# Designing a minibinder against an Anaerolineaceae glutaredoxin family protein

Target sequence: MDPLVRNQPEHSVAGPLPHGGVVMYCTSWCPDCRRARAWLGTYNIPYTEVDINANPAAAKQVEAWNHGNRTTPTFDIDGTILSDFDPDLLAKTLKL

Starting minibinder: SSAMDVGVFDAFMKAPREGAEKFAKKLKEAPNPKQSVADYREVIEEQGNKEAMEVFADVEKEVS

Predicted starting complex, target first:
Amino acid sequence: MDPLVRNQPEHSVAGPLPHGGVVMYCTSWCPDCRRARAWLGTYNIPYTEVDINANPAAAKQVEAWNHGNRTTPTFDIDGTILSDFDPDLLAKTLKL
Amino acid sequence: SSAMDVGVFDAFMKAPREGAEKFAKKLKEAPNPKQSVADYREVIEEQGNKEAMEVFADVEKEVS
Repeated sequence: MDPLVRNQPEHSVAGPLPHGGVVMYCTSWCPDCRRARAWLGTYNIPYTEVDINANPAAAKQVEAWNHGNRTTPTFDIDGTILSDFDPDLLAKTLKL
Repeated sequence: SSAMDVGVFDAFMKAPREGAEKFAKKLKEAPNPKQSVADYREVIEEQGNKEAMEVFADVEKEVS
């Protein structure tokens, strides 16, 4: 089985939501997402970004994880859902 | 933080005077309201929405 090649996000994905590694749900303007991108870059953490404004299924999933709120960023790290940007919790979850 | 909902900000940008109260409430509820105000000031400035900038001055005053 080939390892999944992770890339910096380039565009939103229509269809089924991505799985595996770090998946970050965001909008293009969200300030906490800007901080999250910078933090992930500093630690060279590969991730897939999903724009919830361009992907209605992603928006619904984020709402489901966040009690009806479209909270960004929201992370799916191999099934562990982290709501909002908490760098200490991210570091712990990623075993940094 | 869970303080800001994407829909609340989008509504403010579409109709700033109508959305200002709910937007201010969400900024006050943020874990760091001063940082959130600075962040959203920058976002609004980048988008060039003059009415939103004018109304946001009142939102800033209310939150600060």

All structures and effects on binding described here came from computer prediction rather than laboratory measurement.

## Step 1: F9->M and D10->S

The variant with F9->M and D10->S was compared with the baseline, initially the starting design, and its predicted binding was worse. In the binder's first helix, F9 had packed against target W29, while D10 only grazed target W29 and N53. The variant could not be placed reliably. Flexible methionine may have supported the tryptophan less well than a ring, although serine could also have been responsible.

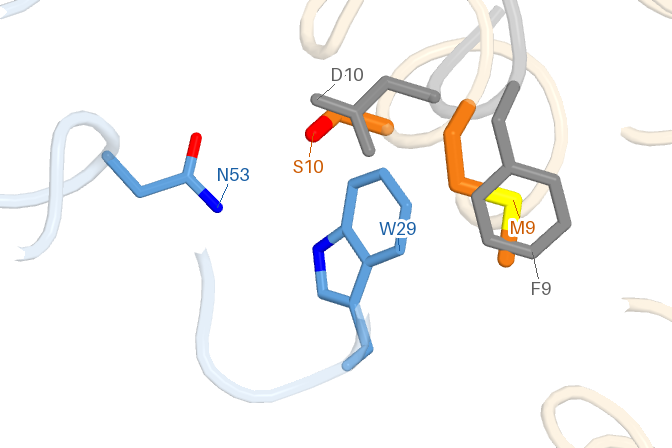
F9->M and D10->S near target W29 and N53, with old side chains gray, new ones orange and target residues blue. Each close-up shows one of several predicted models, with close polar atoms joined by dashes; the text counts only contacts that most of the models share.

## Step 2: S2->R and Y40->N

The binder bearing S2->R and Y40->N was predicted to underperform the baseline badly. S2, in the N-terminal loop, had made a backbone hydrogen bond to target D84, and Y40, in helix 3, had rested on target W29 and P31. No dependable pose emerged. Small, polar asparagine was probably a poor cover for those rings.

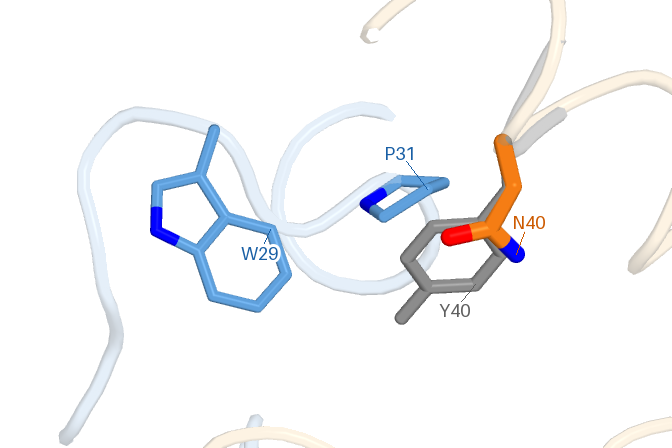
Y40->N beside target W29 and P31, with the variant laid onto the earlier pose.

## Step 3: D39->N and E46->K

D39->N with E46->K made the modelled binding far inferior to the baseline. These helix 3 acids had formed salt bridges, D39 with target R35 and E46 with target R34. Neutralizing one and reversing the other plausibly spoiled the charge match, despite removing the negative charge of D39 from near target D32. The new arrangement was uncertain.

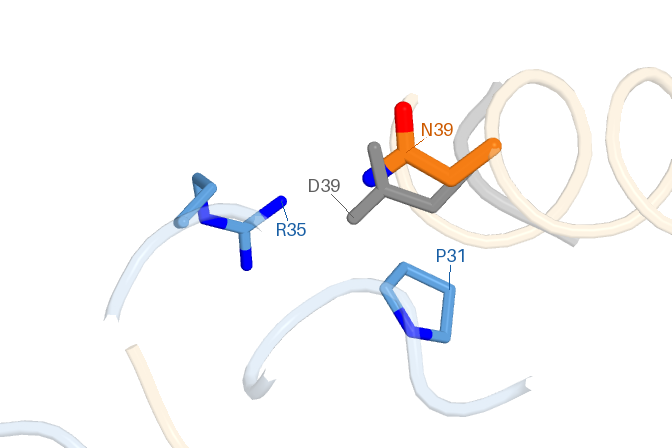
D39->N beside target P31 and R35.

## Step 4: Y40->K

For Y40->K, the predicted outcome was a large loss of affinity. This lone substitution left no trustworthy pose, suggesting that a flexible, charged chain could not replace tyrosine's flat face against target W29 and P31.

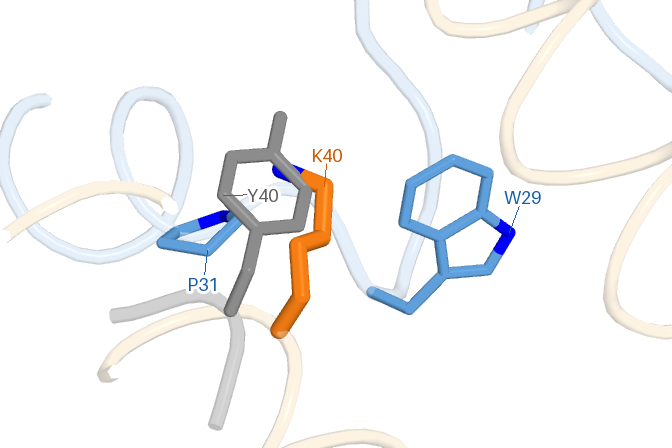
Y40->K beside target W29 and P31.

## Step 5: F9->W

The F9->W variant was judged worse than the baseline in predicted binding. Phenylalanine had packed on target W29, whereas tryptophan's placement was unresolved. Aromatic character alone was apparently insufficient, perhaps because the larger ring fitted less easily.

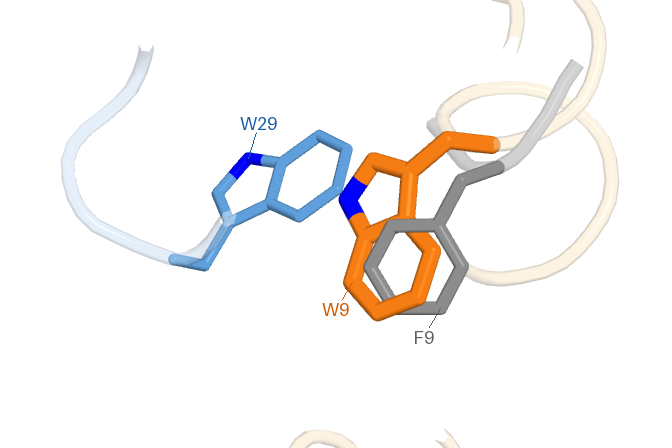
F9->W near target W29, with the variant laid onto the earlier pose.

## Step 6: V6->T and Y40->F

The binder carrying V6->T and Y40->F fell short of the baseline in the prediction. V6, in helix 1, had nestled among target T27, W29, I52 and R70, its backbone hydrogen-bonded to that of R70. Threonine introduced a hydroxyl at this largely nonpolar contact, while phenylalanine removed one from position 40. With no reliable pose, either remained a possible cause.

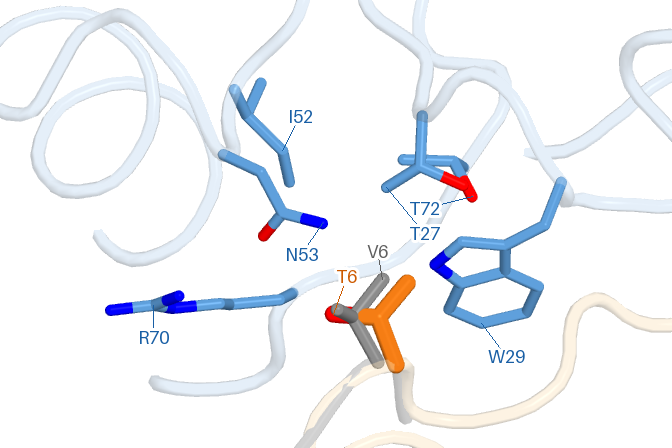
V6->T among target T27, W29, I52, N53, R70 and T72.

## Step 7: D39->Y and Y40->W

D39->Y and Y40->W together left the binder far inferior in computed binding, with no settled position on the target. Tyrosine could not reproduce the salt bridge from D39 to target R35, and two enlarged side chains may have crowded target P31, which both original residues had touched.

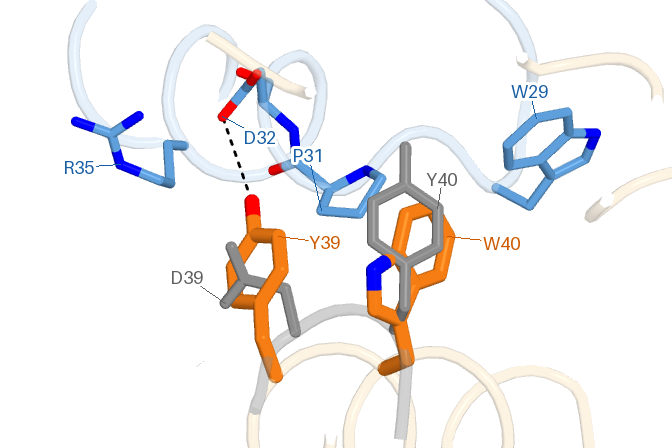
D39->Y and Y40->W near target W29, P31, D32 and R35.

## Step 8: S2->N and V6->F

For S2->N with V6->F, a large loss of affinity was predicted. The binding geometry became uncertain. Because the bond from S2 to target D84 used the backbone, it need not have required serine. Phenylalanine overfilling valine's niche was the likelier, though untested, explanation.

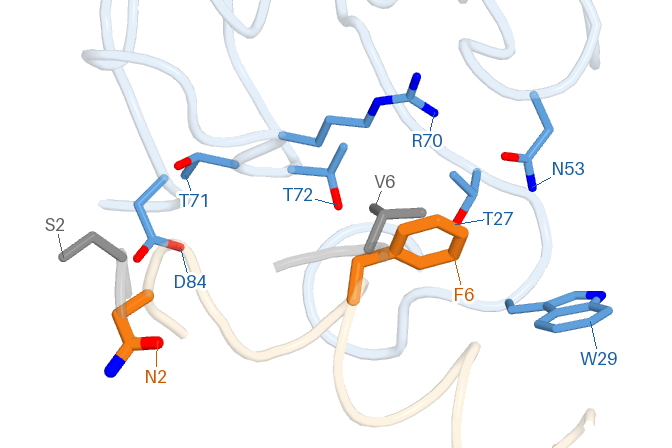
S2->N and V6->F near target T27, W29, N53, R70, T71, T72 and D84.

## Step 9: S1->E and D5->S

The variant with S1->E and D5->S was predicted to bind worse than the baseline. In the N-terminal loop, the S1 backbone had hydrogen-bonded to target D84, and D5 to the backbone of target R70. Glutamate may have been repelled by D84, or serine may have fallen short of R70; the model was too uncertain to tell.

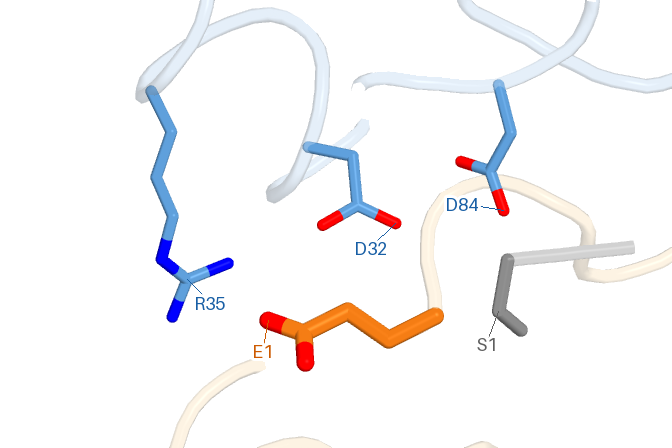
S1->E near target D32, R35 and D84, with the variant laid onto the earlier pose.

## Step 10: D10->E and M53->A

The binder bearing D10->E and M53->A outperformed the baseline in predicted binding. Where aspartate had scarcely reached the target, glutamate hydrogen-bonded to target W29 and N53 and packed on W29. Binder position 53, in helix 4, made no steady contact before or after. Glutamate's extra methylene was thus the probable source of the gain, although it was not tested alone. Both substitutions entered the baseline.

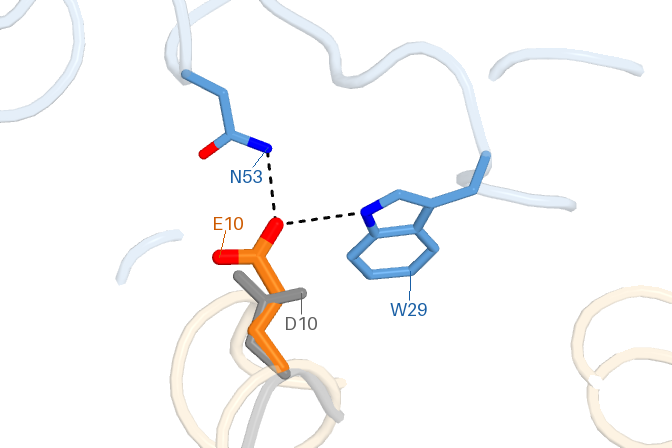
D10->E beside target W29 and N53.

## Step 11: D5->L and V6->Y

D5->L with V6->Y made the expected binding far inferior to the new baseline, and no credible pose remained. Leucine's side chain could not hydrogen-bond to the backbone of target R70, and tyrosine was probably too large for the space beside target T27, W29 and I52.

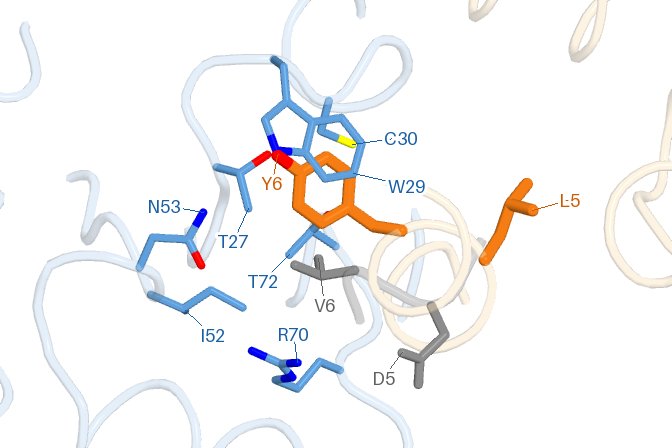
D5->L and V6->Y near target T27, W29, C30, I52, N53, R70 and T72, with the variant laid onto the earlier pose.

## Step 12: E10->R and Q35->K

For E10->R with Q35->K, the prediction was a large loss of affinity. Arginine lacked the acceptor oxygens that E10 had offered target W29 and N53. Binder Q35, in helix 3, had just brushed target R35, so lysine may have added repulsion. The complex was too poorly defined to show which mattered.

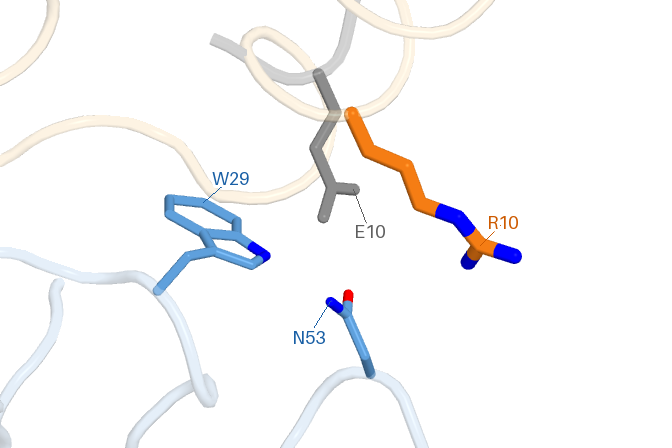
E10->R near target W29 and N53.

## Step 13: F9->W and D39->S

The variant with F9->W and D39->S was judged far worse in modelled binding and lacked a dependable pose. F9->W had already been unfavorable alone, on an earlier baseline. Serine's inability to form a salt bridge with target R35 plausibly deepened the loss.

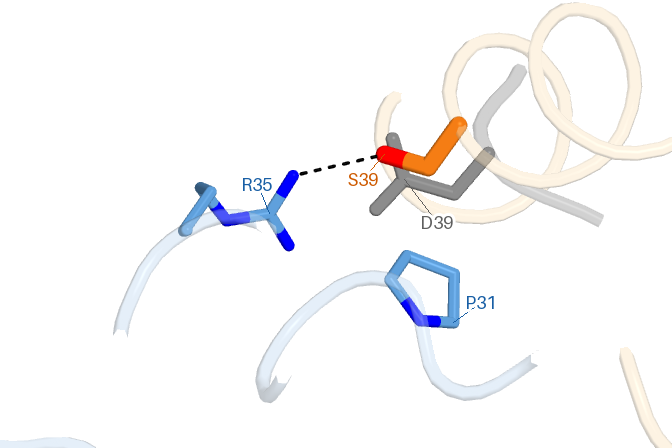
D39->S beside target P31 and R35.

## Step 14: A15->G and A57->E

The binder bearing A15->G and A57->E was predicted to outperform the baseline. Neither position 15, in a loop, nor position 57, in helix 4, touched the target steadily in either design, so the contacts did not explain the gain. Both substitutions were kept.

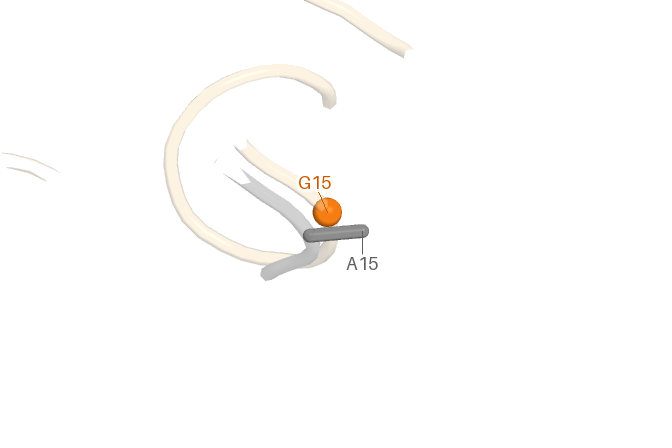
A15->G, with no target residue close enough to be drawn.

## Step 15: G7->R

G7->R made the binder superior to the baseline in predicted affinity. Glycine, in helix 1, had hardly met target R70. Arginine formed a salt bridge with target E63, hydrogen-bonded to the backbone of target G68 and packed along R70. These additions apparently outweighed the closeness of the two positive charges, and R7 joined the baseline.

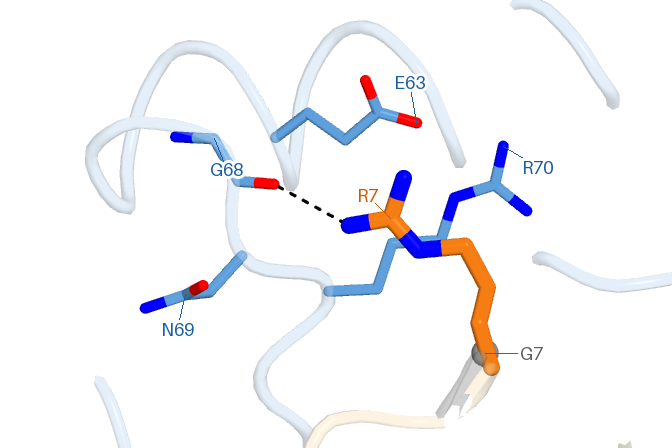
G7->R among target E63, G68, N69 and R70.

## Step 16: E42->I and V43->F

For E42->I with V43->F, both in helix 3, the computed outcome was a large loss of affinity. Isoleucine gave up glutamate's marginal contact with target R34. Phenylalanine touched target W29 and P31, where the baseline's valine touched only P31, but binder S2 lost its hydrogen bond to target D84. The added bulk may have shifted the binder at the expense of that distant contact.

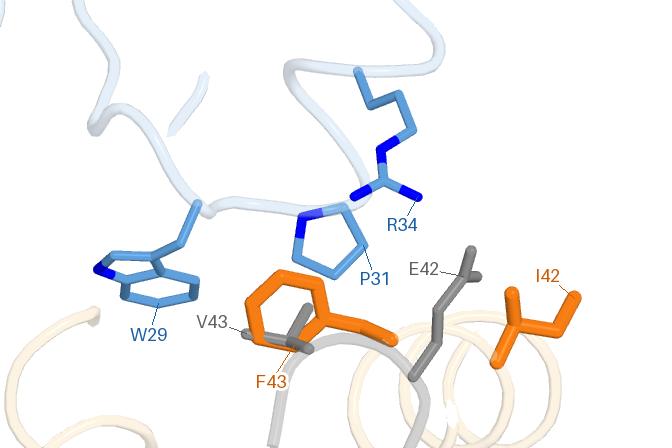
E42->I and V43->F near target W29, P31 and R34.

## Step 17: S2->W and E10->W

The variant with S2->W and E10->W was predicted to bind far worse than the baseline. W2 merely skimmed target D84 and W10 target N53, with the hydrogen bonds of both positions gone. Elsewhere, binder A3 gained packing on target T71 and V43 on W29, while D5 lost its packing on R70 and V6 on T72. The large rings seemed to have reseated the binder unfavorably.

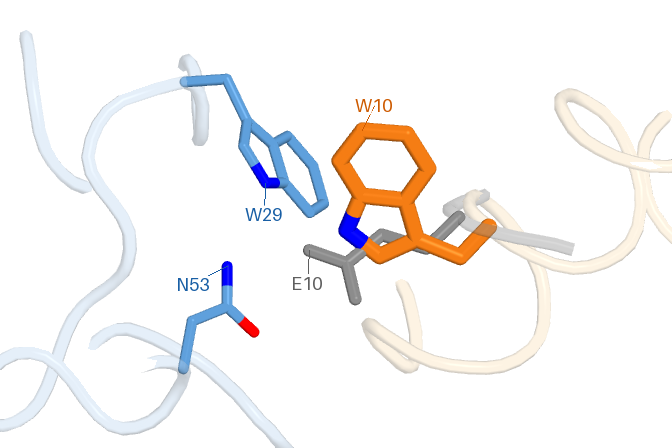
E10->W near target W29 and N53.

## Step 18: V6->R and V43->F

The binder bearing V6->R and V43->F greatly underperformed the baseline in the prediction and could not be positioned with confidence. Arginine probably suited valine's snug site poorly, bringing length and positive charge next to target R70. Phenylalanine at position 43, where valine had packed on target P31, may have contributed.

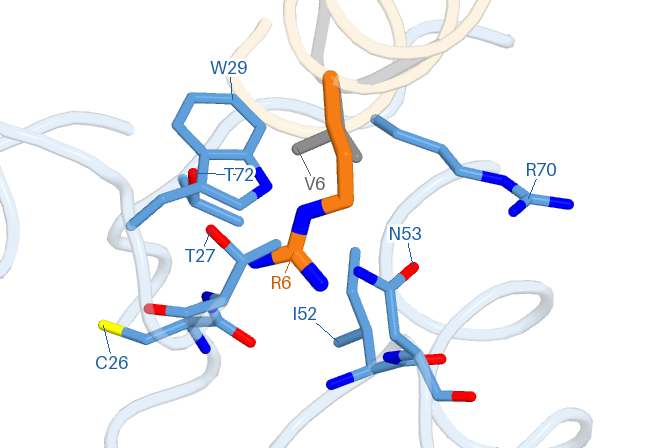
V6->R near target C26, T27, W29, I52, N53, R70 and T72, with the variant laid onto the earlier pose.

## Step 19: F9->W and E10->D

F9->W with E10->D made the modelled binding far inferior to the baseline. W9 still packed on target W29, but the shorter D10 lost the hydrogen bonds to target W29 and N53. Binder V6 also left target T72, while binder K26 gained a hydrogen bond to target N69. The result supported the importance of glutamate's reach, although tryptophan probably shared the blame.

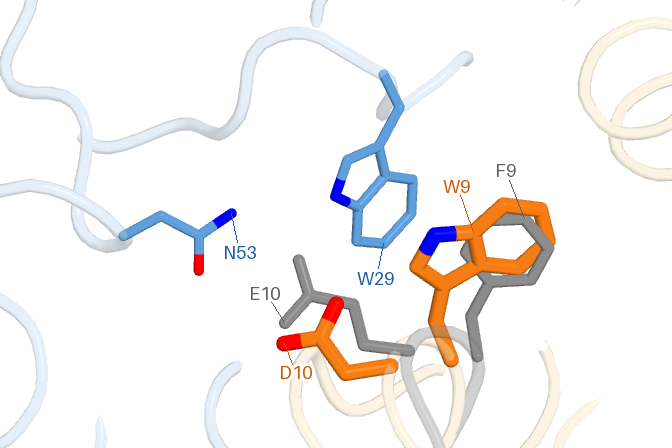
F9->W and E10->D beside target W29 and N53.

## The final design

The best design emerged from step 15 and carried G7->R, D10->E, A15->G, M53->A and A57->E. Its interface was confidently modelled, and its predicted binding was far better than that of the starting design.

Final sequence: SSAMDVRVFEAFMKGPREGAEKFAKKLKEAPNPKQSVADYREVIEEQGNKEAAEVFEDVEKEVS

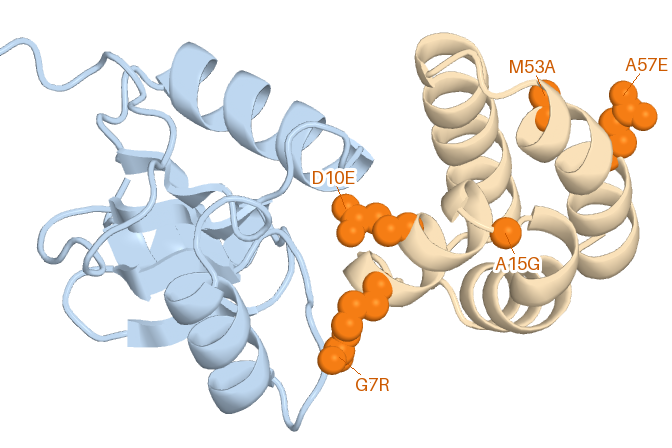
The final complex, with the target pale blue, the binder pale orange and side chains that differ from the start as orange spheres.

## What the target wanted from a binder

The predictions favored close packing around target W29 and P31, supplied by compact valines at binder positions 6 and 43, phenylalanine at 9 and tyrosine at 40. Around this core, they favored polar side chains long enough to reach a partner: glutamate at 10 for target W29 and N53, and arginine at 7 for target E63 and G68. Acids at 39 and 46 matched target R35 and R34. At the N terminus, S1 and S2 held target D84 through their backbones, while D5 and V6 bonded to the backbone of target R70.

The predictions disfavored lysine at 40 and tryptophan at 9, each tested alone. Less certainly, because the substitutions came in pairs, they argued against bulk at 2, 6 and 43, polarity at 6, removing the acids at 39 and 46, and replacing the glutamate at 10.